# Substitutions at the interface of a minibinder with cyclin-dependent kinase inhibitor 3

An aspartate stood out at the binding site on cyclin-dependent kinase inhibitor 3, placing a negative charge on a helix beside a largely hydrophobic surface. A 73-residue minibinder against this site was varied in successive trials, each built on the running best. All structures and outcomes described here were model predictions, and experiments might show otherwise.

Target sequence: MKPPSSIQPSCKFKDIRRNIQKDTEELKSYGIQDIFVFCTRGELSKYRVPNLLDFYQQYGITTHHHPIPDGGTPDIASCCEIMEELAICLKNNRKTLIHCYGGLGRSCLVAACLLLYLSDMVSPQQAIDSLRDVRGSGAIQTIKQYNYLHEFRDKLAAHLLSRDSLSRSVSR

Starting binder sequence: MEEKILERALKIVERIAKRYGFEDKIDELEEYAKEQFEKGAVIYSRDEDGNLVPVLIIILVLIKLAKLAKKKQ

In the starting model, the binder's first strand paired with a target strand through backbone hydrogen bonds from binder Val42 and Tyr44 to target Thr96 and Ile98. The binder's third helix lay against target Leu114, Leu115 and Met121. Its first helix presented Arg15 and Arg19 to the target aspartate, Asp133.

## The middle of the third helix and the end of the first strand

Trial 1 made the substitution I59L in the third helix, where Ile59 had rested against target Leu114 and Leu115. The predicted verdict was an improved binder, and the variant became the running best. Leu59 kept the same partners, while binder Glu48 gained a contact with target Leu104. Leucine branches farther from the backbone than isoleucine and generally suits helices better, so it may have fitted this hydrophobic surface more comfortably.

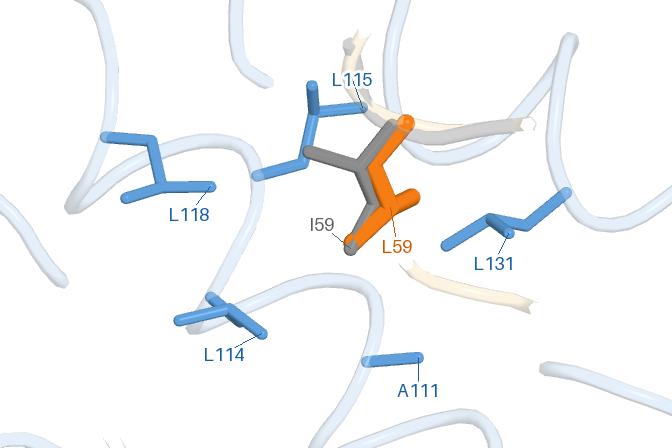
The I59L substitution, with the old side chain in gray, the new one in orange, and target residues including Leu114 and Leu115 in blue. These views use one predicted model apiece and draw its polar contacts as dashes; the discussion ignores those that don't recur across predictions.

Trial 2 introduced adjacent aromatic residues with I58Y/L59F. Binder Ile58 had touched target Val134, and Leu59 had touched target Leu114 and Leu115. Predicted binding went down sharply, and the pair was discarded. Tyr58 still met Val134, and Phe59 additionally reached target Ala111 and Leu131. However, binder Ile12 lost target Val134, binder Leu62 lost target Leu115, and binder Tyr20 lost its hydrogen bond to target Ser130. The added bulk may have pushed neighboring parts of the interface apart, although neither substitution was tested alone.

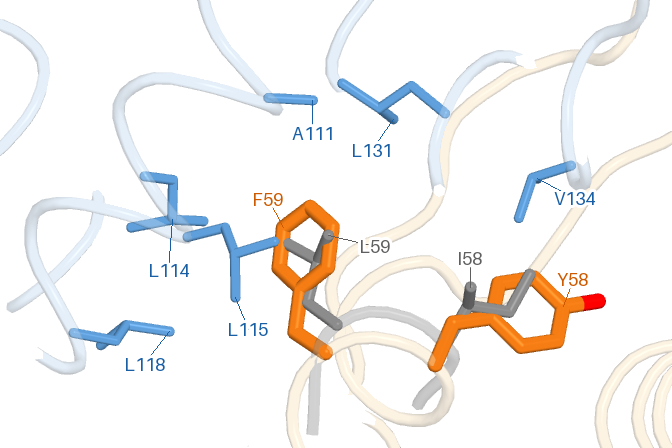
The I58Y/L59F substitutions with target Ala111, Leu114, Leu115, Leu118, Leu131 and Val134.

Trial 3 combined R46F/L62T. Arg46, on the first strand, had formed salt bridges with target Asp23 and Glu26 at the start, but in the running best it held only a backbone hydrogen bond to target Arg135. Leu62, on the third helix, had contacted target Leu115 and Ser130. Modelled in complex with the target, the variant appeared to be a stronger binder, and both substitutions were carried forward.

Phe46 retained the backbone bond and settled against target Leu97 and His99. Thr62 kept the leucine's partners, added target Val122 and formed a hydrogen bond to Ser130. On the first helix, Ile12 and Ile16 gained contact with target Asp133, Arg19 shifted its packing from Asp133 to target Asp129, and Tyr20 lost its bond to Ser130. Both the new aromatic packing and the well-placed hydroxyl could have helped, but their contributions could not be separated.

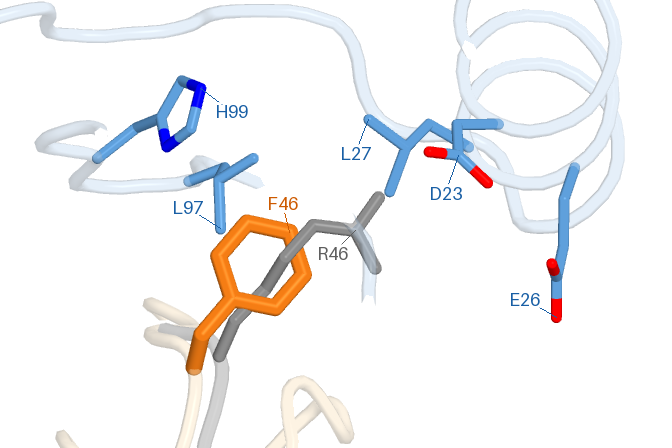
The R46F substitution with target Asp23, Glu26, Leu27, Leu97 and His99.

## The paired strand and its surroundings

Trial 4 tested Y44M on the first strand, where the tyrosine had lain against target Tyr30, Ile32 and Lys95. Next to the running best, the variant was predicted to bind about equally well, and it was not retained. Met44 contacted target Ile32 and Leu97 and preserved the backbone bonds to target Thr96 and Ile98. A flexible hydrophobic side chain apparently could stand in for the ring.

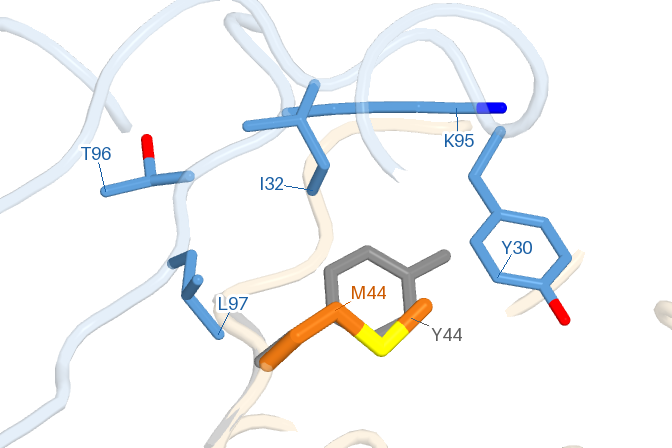
The Y44M substitution with target Tyr30, Ile32, Lys95, Thr96 and Leu97.

Trial 5 placed A41K/V42S at the entrance to that strand. The binder's loop residue Ala41 had touched target Asn93, and Val42 had bonded through its backbone to target Thr96. Applied to this binder, the pair was predicted to be neutral for binding, so the running best stood. Lys41 stayed against Asn93 and added a hydrogen bond to the backbone of target Leu90, while Ser42 maintained the strand pairing. The new bond may have offered little advantage over bonding to water.

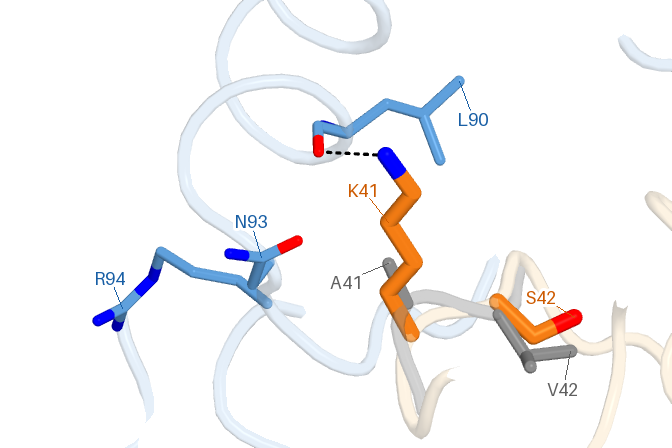
The A41K/V42S substitutions beside target Leu90, Asn93 and Arg94.

Trial 6 joined Y20I/G50S. Tyr20, on the first helix, had touched target Gln126, whereas Gly50, on the second strand, had no persistent partner. The main finding was that the pair left the predicted interaction essentially unchanged, and neither substitution was kept. Ile20 made no lasting contact, and Ser50 only grazed target Ile7 and Gln8. Binder Glu48 gained target Arg135 as binder Val53 lost target Val134. The tyrosine's contact therefore seemed dispensable.

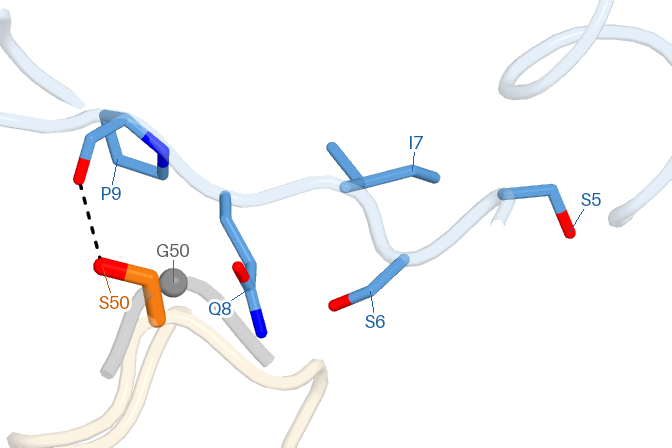
The G50S substitution with the target segment from Ser5 to Pro9.

## The strands and the face of the third helix

Trial 7 made Y44L/L59Y. Binder Tyr44 had contacted target Tyr30, Ile32 and Lys95, and binder Leu59 had sat against target Leu114 and Leu115. The computed verdict was a greatly impaired binder, which was set aside. Leu44 kept its backbone bonds but made no side-chain contacts. Tyr59 lost Leu114, lay against target Ala111 and Leu115, and hydrogen-bonded to the Ala111 backbone.

Elsewhere, binder Arg15 gained a salt bridge to target Asp133, but binder Tyr20, Ala41 and Thr62 lost packing against target Gln126, Asn93 and Ser130, respectively. Together with trial 2, this suggested that position 59 accommodated aromatic rings poorly, although the lost packing at position 44 might also have mattered.

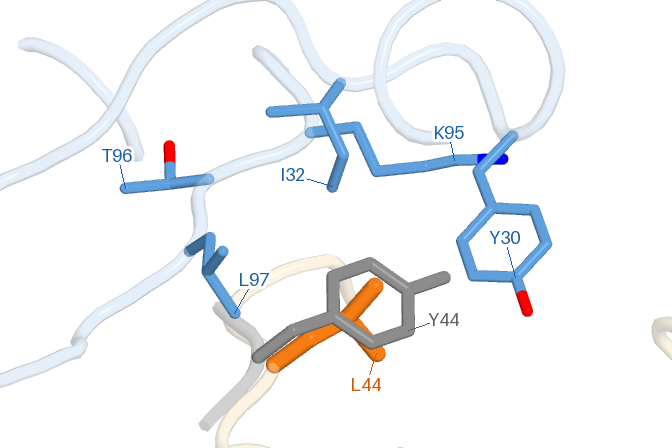
The Y44L substitution with target Tyr30, Ile32, Lys95, Thr96 and Leu97.

Trial 8 tested G50S/K67L. Binder Gly50 had made no lasting contact, and Lys67, on the third helix, had leaned on target Met121. Predicted binding stayed put, and the variant was not adopted. Ser50 found no stable partner, and Leu67 still touched Met121. The hydrocarbon portion of lysine probably already supplied what leucine could offer there.

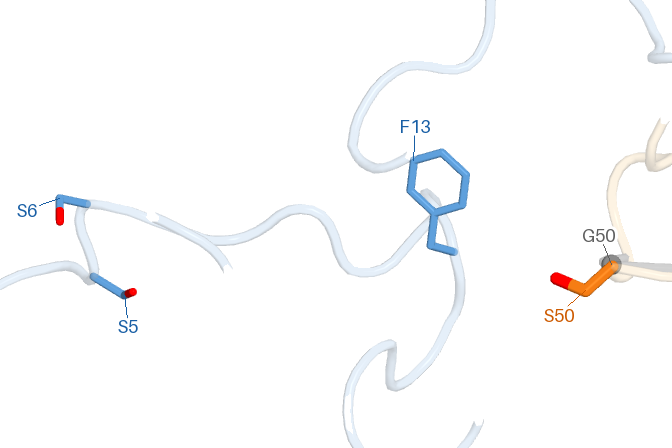
The G50S substitution with target Ser5, Ser6 and Phe13.

Trial 9 introduced A66Y on the third helix, where the alanine had fitted against target Met121 and Val122. In the modelled complex, the variant appeared to be a weaker binder, and alanine was retained. The binder shifted on the target, with Tyr66 lying against target Asp129 and Ser130 and hydrogen-bonding to their backbones and to target Asp133.

Binder Ile16 gained target Val134 and binder Tyr20 engaged Asp133, but binder Ile12 lost both of those residues and binder Arg19 lost Asp129. The ring was probably too large for the alanine's space, and the new bonds apparently did not compensate for the rearrangement.

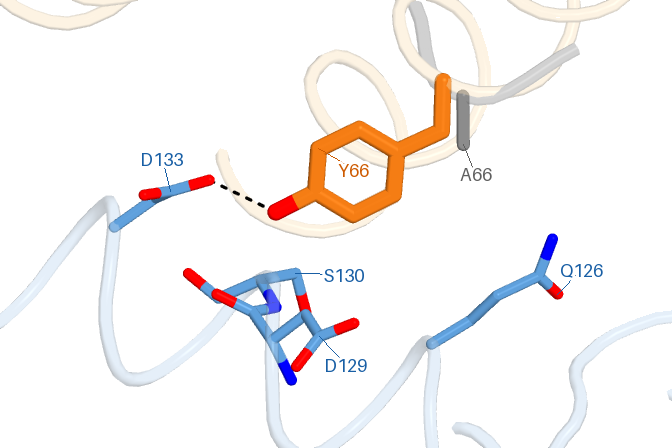
The A66Y substitution, with the old binder laid onto the new pose, near target Gln126, Asp129, Ser130 and Asp133.

## The first helix and the rim of the interface

Trial 10 combined R15H/A41L. Binder Arg15 had hydrogen-bonded to the backbone of target Asp133, and binder Ala41 had touched target Asn93. Compared with the running best, the variant was expected to bind equally well, and it was not carried forward. His15 both bonded to and rested against Asp133, while Leu41 only brushed target Leu90 and Asn93. Binder Val42 lost its backbone bond to target Thr96, and binder Tyr44 lost target Lys95. Gains on the helix may have offset losses on the strand, or both may have been minor.

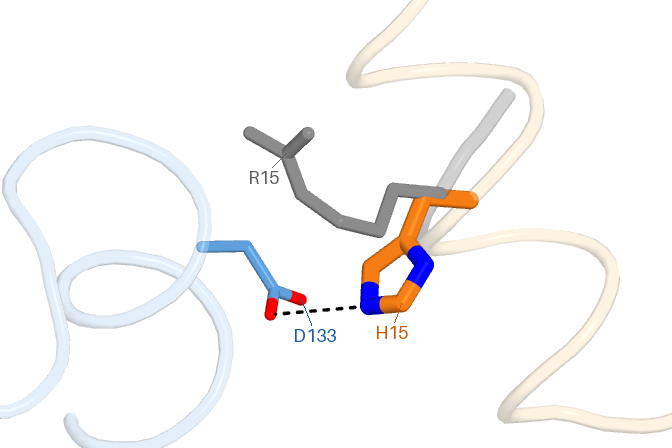
The R15H substitution beside target Asp133.

Trial 11 made F37R/G50A, in the second helix and second strand, where neither original residue had consistently reached the target. In this binder, the pair was computed to be neutral for binding and was dropped. Arg37 remained without a partner, while Ala50 met target Lys12 and Phe13. Binder Arg15 and Val42 gained packing against target Asp133 and Lys95, respectively, whereas binder Ala41 and Val53 lost target Asn93 and Val134. These exchanges seemed to bring no net benefit.

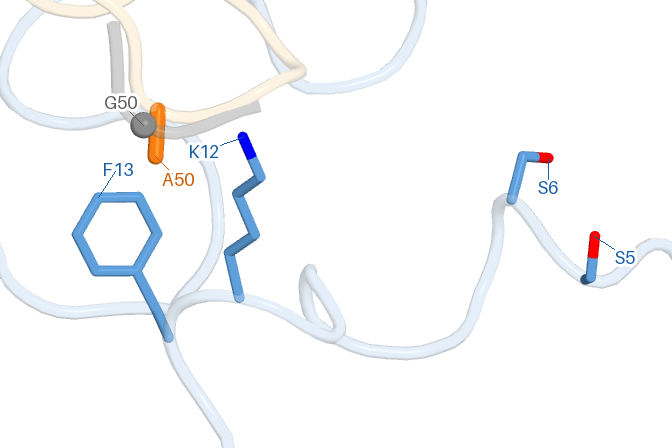
The G50A substitution with target Ser5, Ser6, Lys12 and Phe13.

Trial 12 tested A41V/K70L. Binder Ala41 had adjoined target Asn93, and Lys70, near the end of the third helix, had touched target Met121. The point to note was that the modelled interaction remained about as strong, so the running best was unchanged. Val41 added target Leu90, and Leu70 stayed on Met121. Extra hydrophobic surface at these edges apparently contributed little.

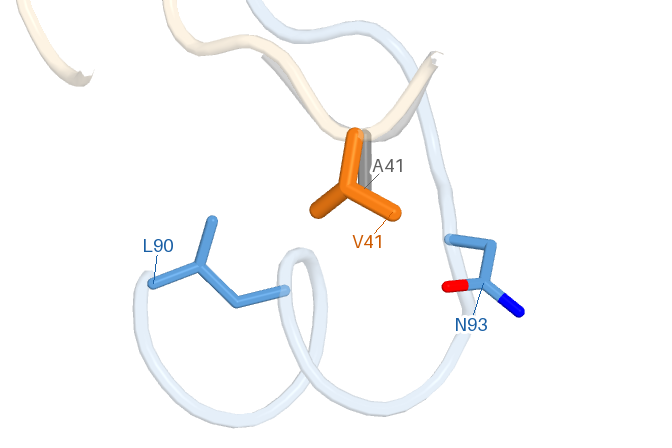
The A41V substitution with target Leu90 and Asn93.

Trial 13 shortened basic side chains with R15A/K70T. Binder Arg15 had bonded to the backbone of target Asp133, and binder Lys70 had rested on target Met121. The predicted verdict was an equivalent binder, which was not retained. Ala15 no longer reached the target, while Thr70 kept its contact. The arginine's hydrogen bond thus appeared inessential.

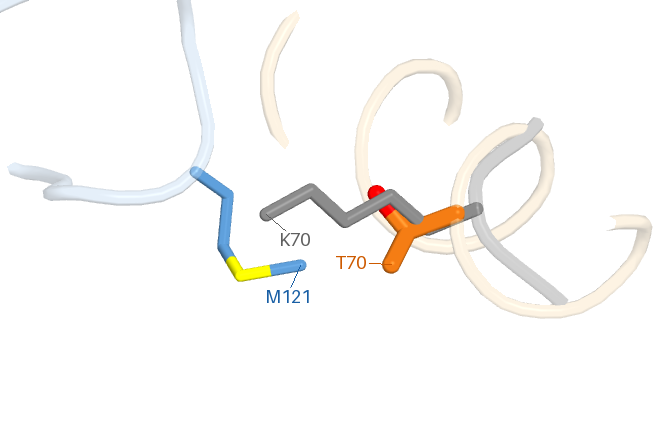
The K70T substitution beside target Met121.

## The end of the third helix and the entrance to the first strand

Trial 14 paired E2V/A66W. Glu2, on the first helix, had formed a salt bridge with target Lys95, and binder Ala66 had contacted target Met121 and Val122. Computed binding fell steeply, and both substitutions were discarded. Val2 had no stable partner, and Trp66 touched target Gln126 in place of the alanine's neighbors. Binder Ile12, Arg19 and Tyr20 lost target Asp133, Asp129 and Gln126, respectively. As with A66Y, a large ring seemed to disturb the first helix's contacts, although the missing salt bridge may have added to the cost.

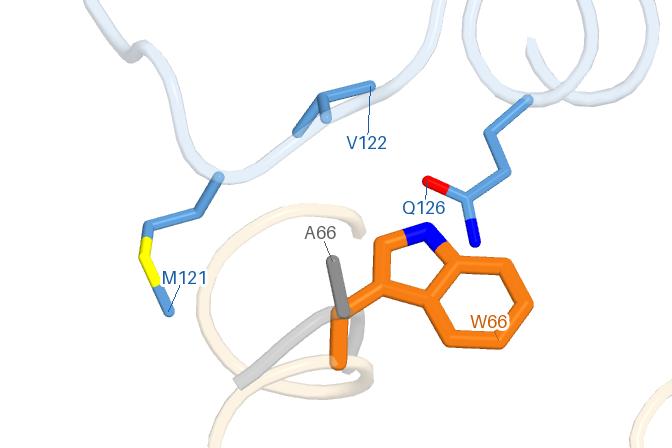
The A66W substitution with target Met121, Val122 and Gln126.

Trial 15 made K67R, where the binder's lysine had lain along target Met121. Modelled with the target, the variant seemed no different as a binder, and lysine was kept. Arg67 made the same contact, consistent with a position that accepted lysine, leucine or arginine alike.

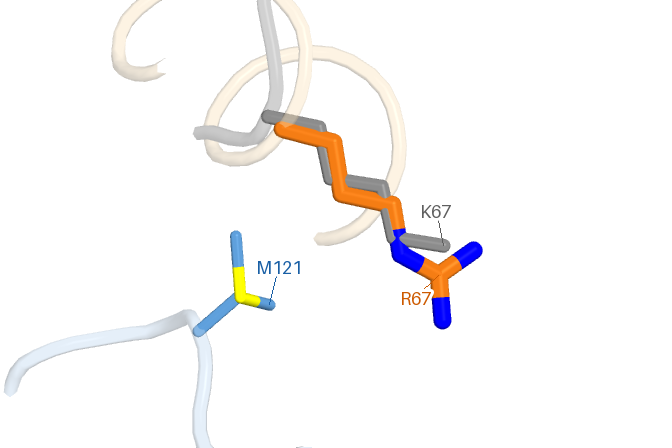
The K67R substitution beside target Met121.

Trial 16 introduced A41P/V42I, where binder Ala41 had touched target Asn93 and binder Val42 had paired with target Thr96. Next to the running best, the variant was predicted to bind better, and both substitutions were adopted. Pro41 contacted target Leu90 and Asn93. Ile42 kept the backbone bond and lay against target Lys95, which binder Tyr44 no longer touched. Similar contacts had appeared without benefit in trials 11 and 12, so they did not fully explain the gain. Proline may have stiffened the loop leading into the strand, but neither substitution was isolated.

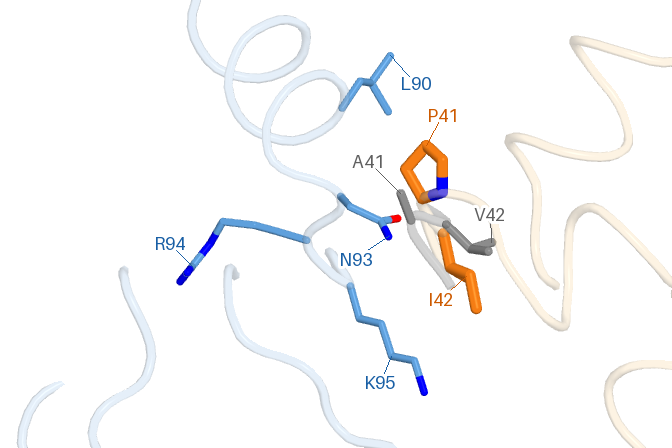
The A41P/V42I substitutions with target Leu90, Asn93, Arg94 and Lys95.

## The interface as a whole

The best design overall came from trial 16 and carried A41P/V42I/R46F/I59L/L62T. It was predicted to bind far better than the starting design, and its interface was modelled with confidence.

Final binder sequence: MEEKILERALKIVERIAKRYGFEDKIDELEEYAKEQFEKGPIIYSFDEDGNLVPVLIILLVTIKLAKLAKKKQ

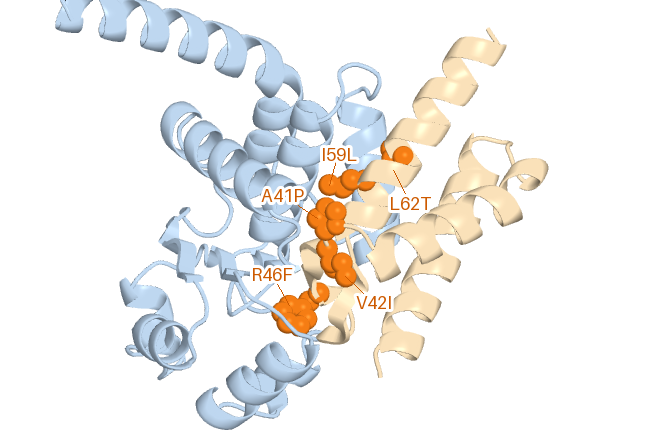
The whole final complex, with the target in pale blue, the binder in pale orange, and side chains that differ from the start as orange spheres.

The predictions favored a binder whose strand paired with target Thr96 and Ile98 and whose third helix covered target Leu114 and Leu115. Along the binder strand, they favored Pro41 together with Ile42, and accepted tyrosine or methionine at position 44. They also favored the combination of binder Phe46, against target Leu97 and His99, with binder Thr62, bonded to target Ser130. The third helix fared best with leucine at position 59 and a small alanine at 66, while binder positions 15, 20, 37, 50, 67 and 70 tolerated the changes tried without gain. The clearest feature to avoid was aromatic bulk at binder position 59 or 66, since every variant carrying it was predicted to bind more weakly, even when the ring made new contacts.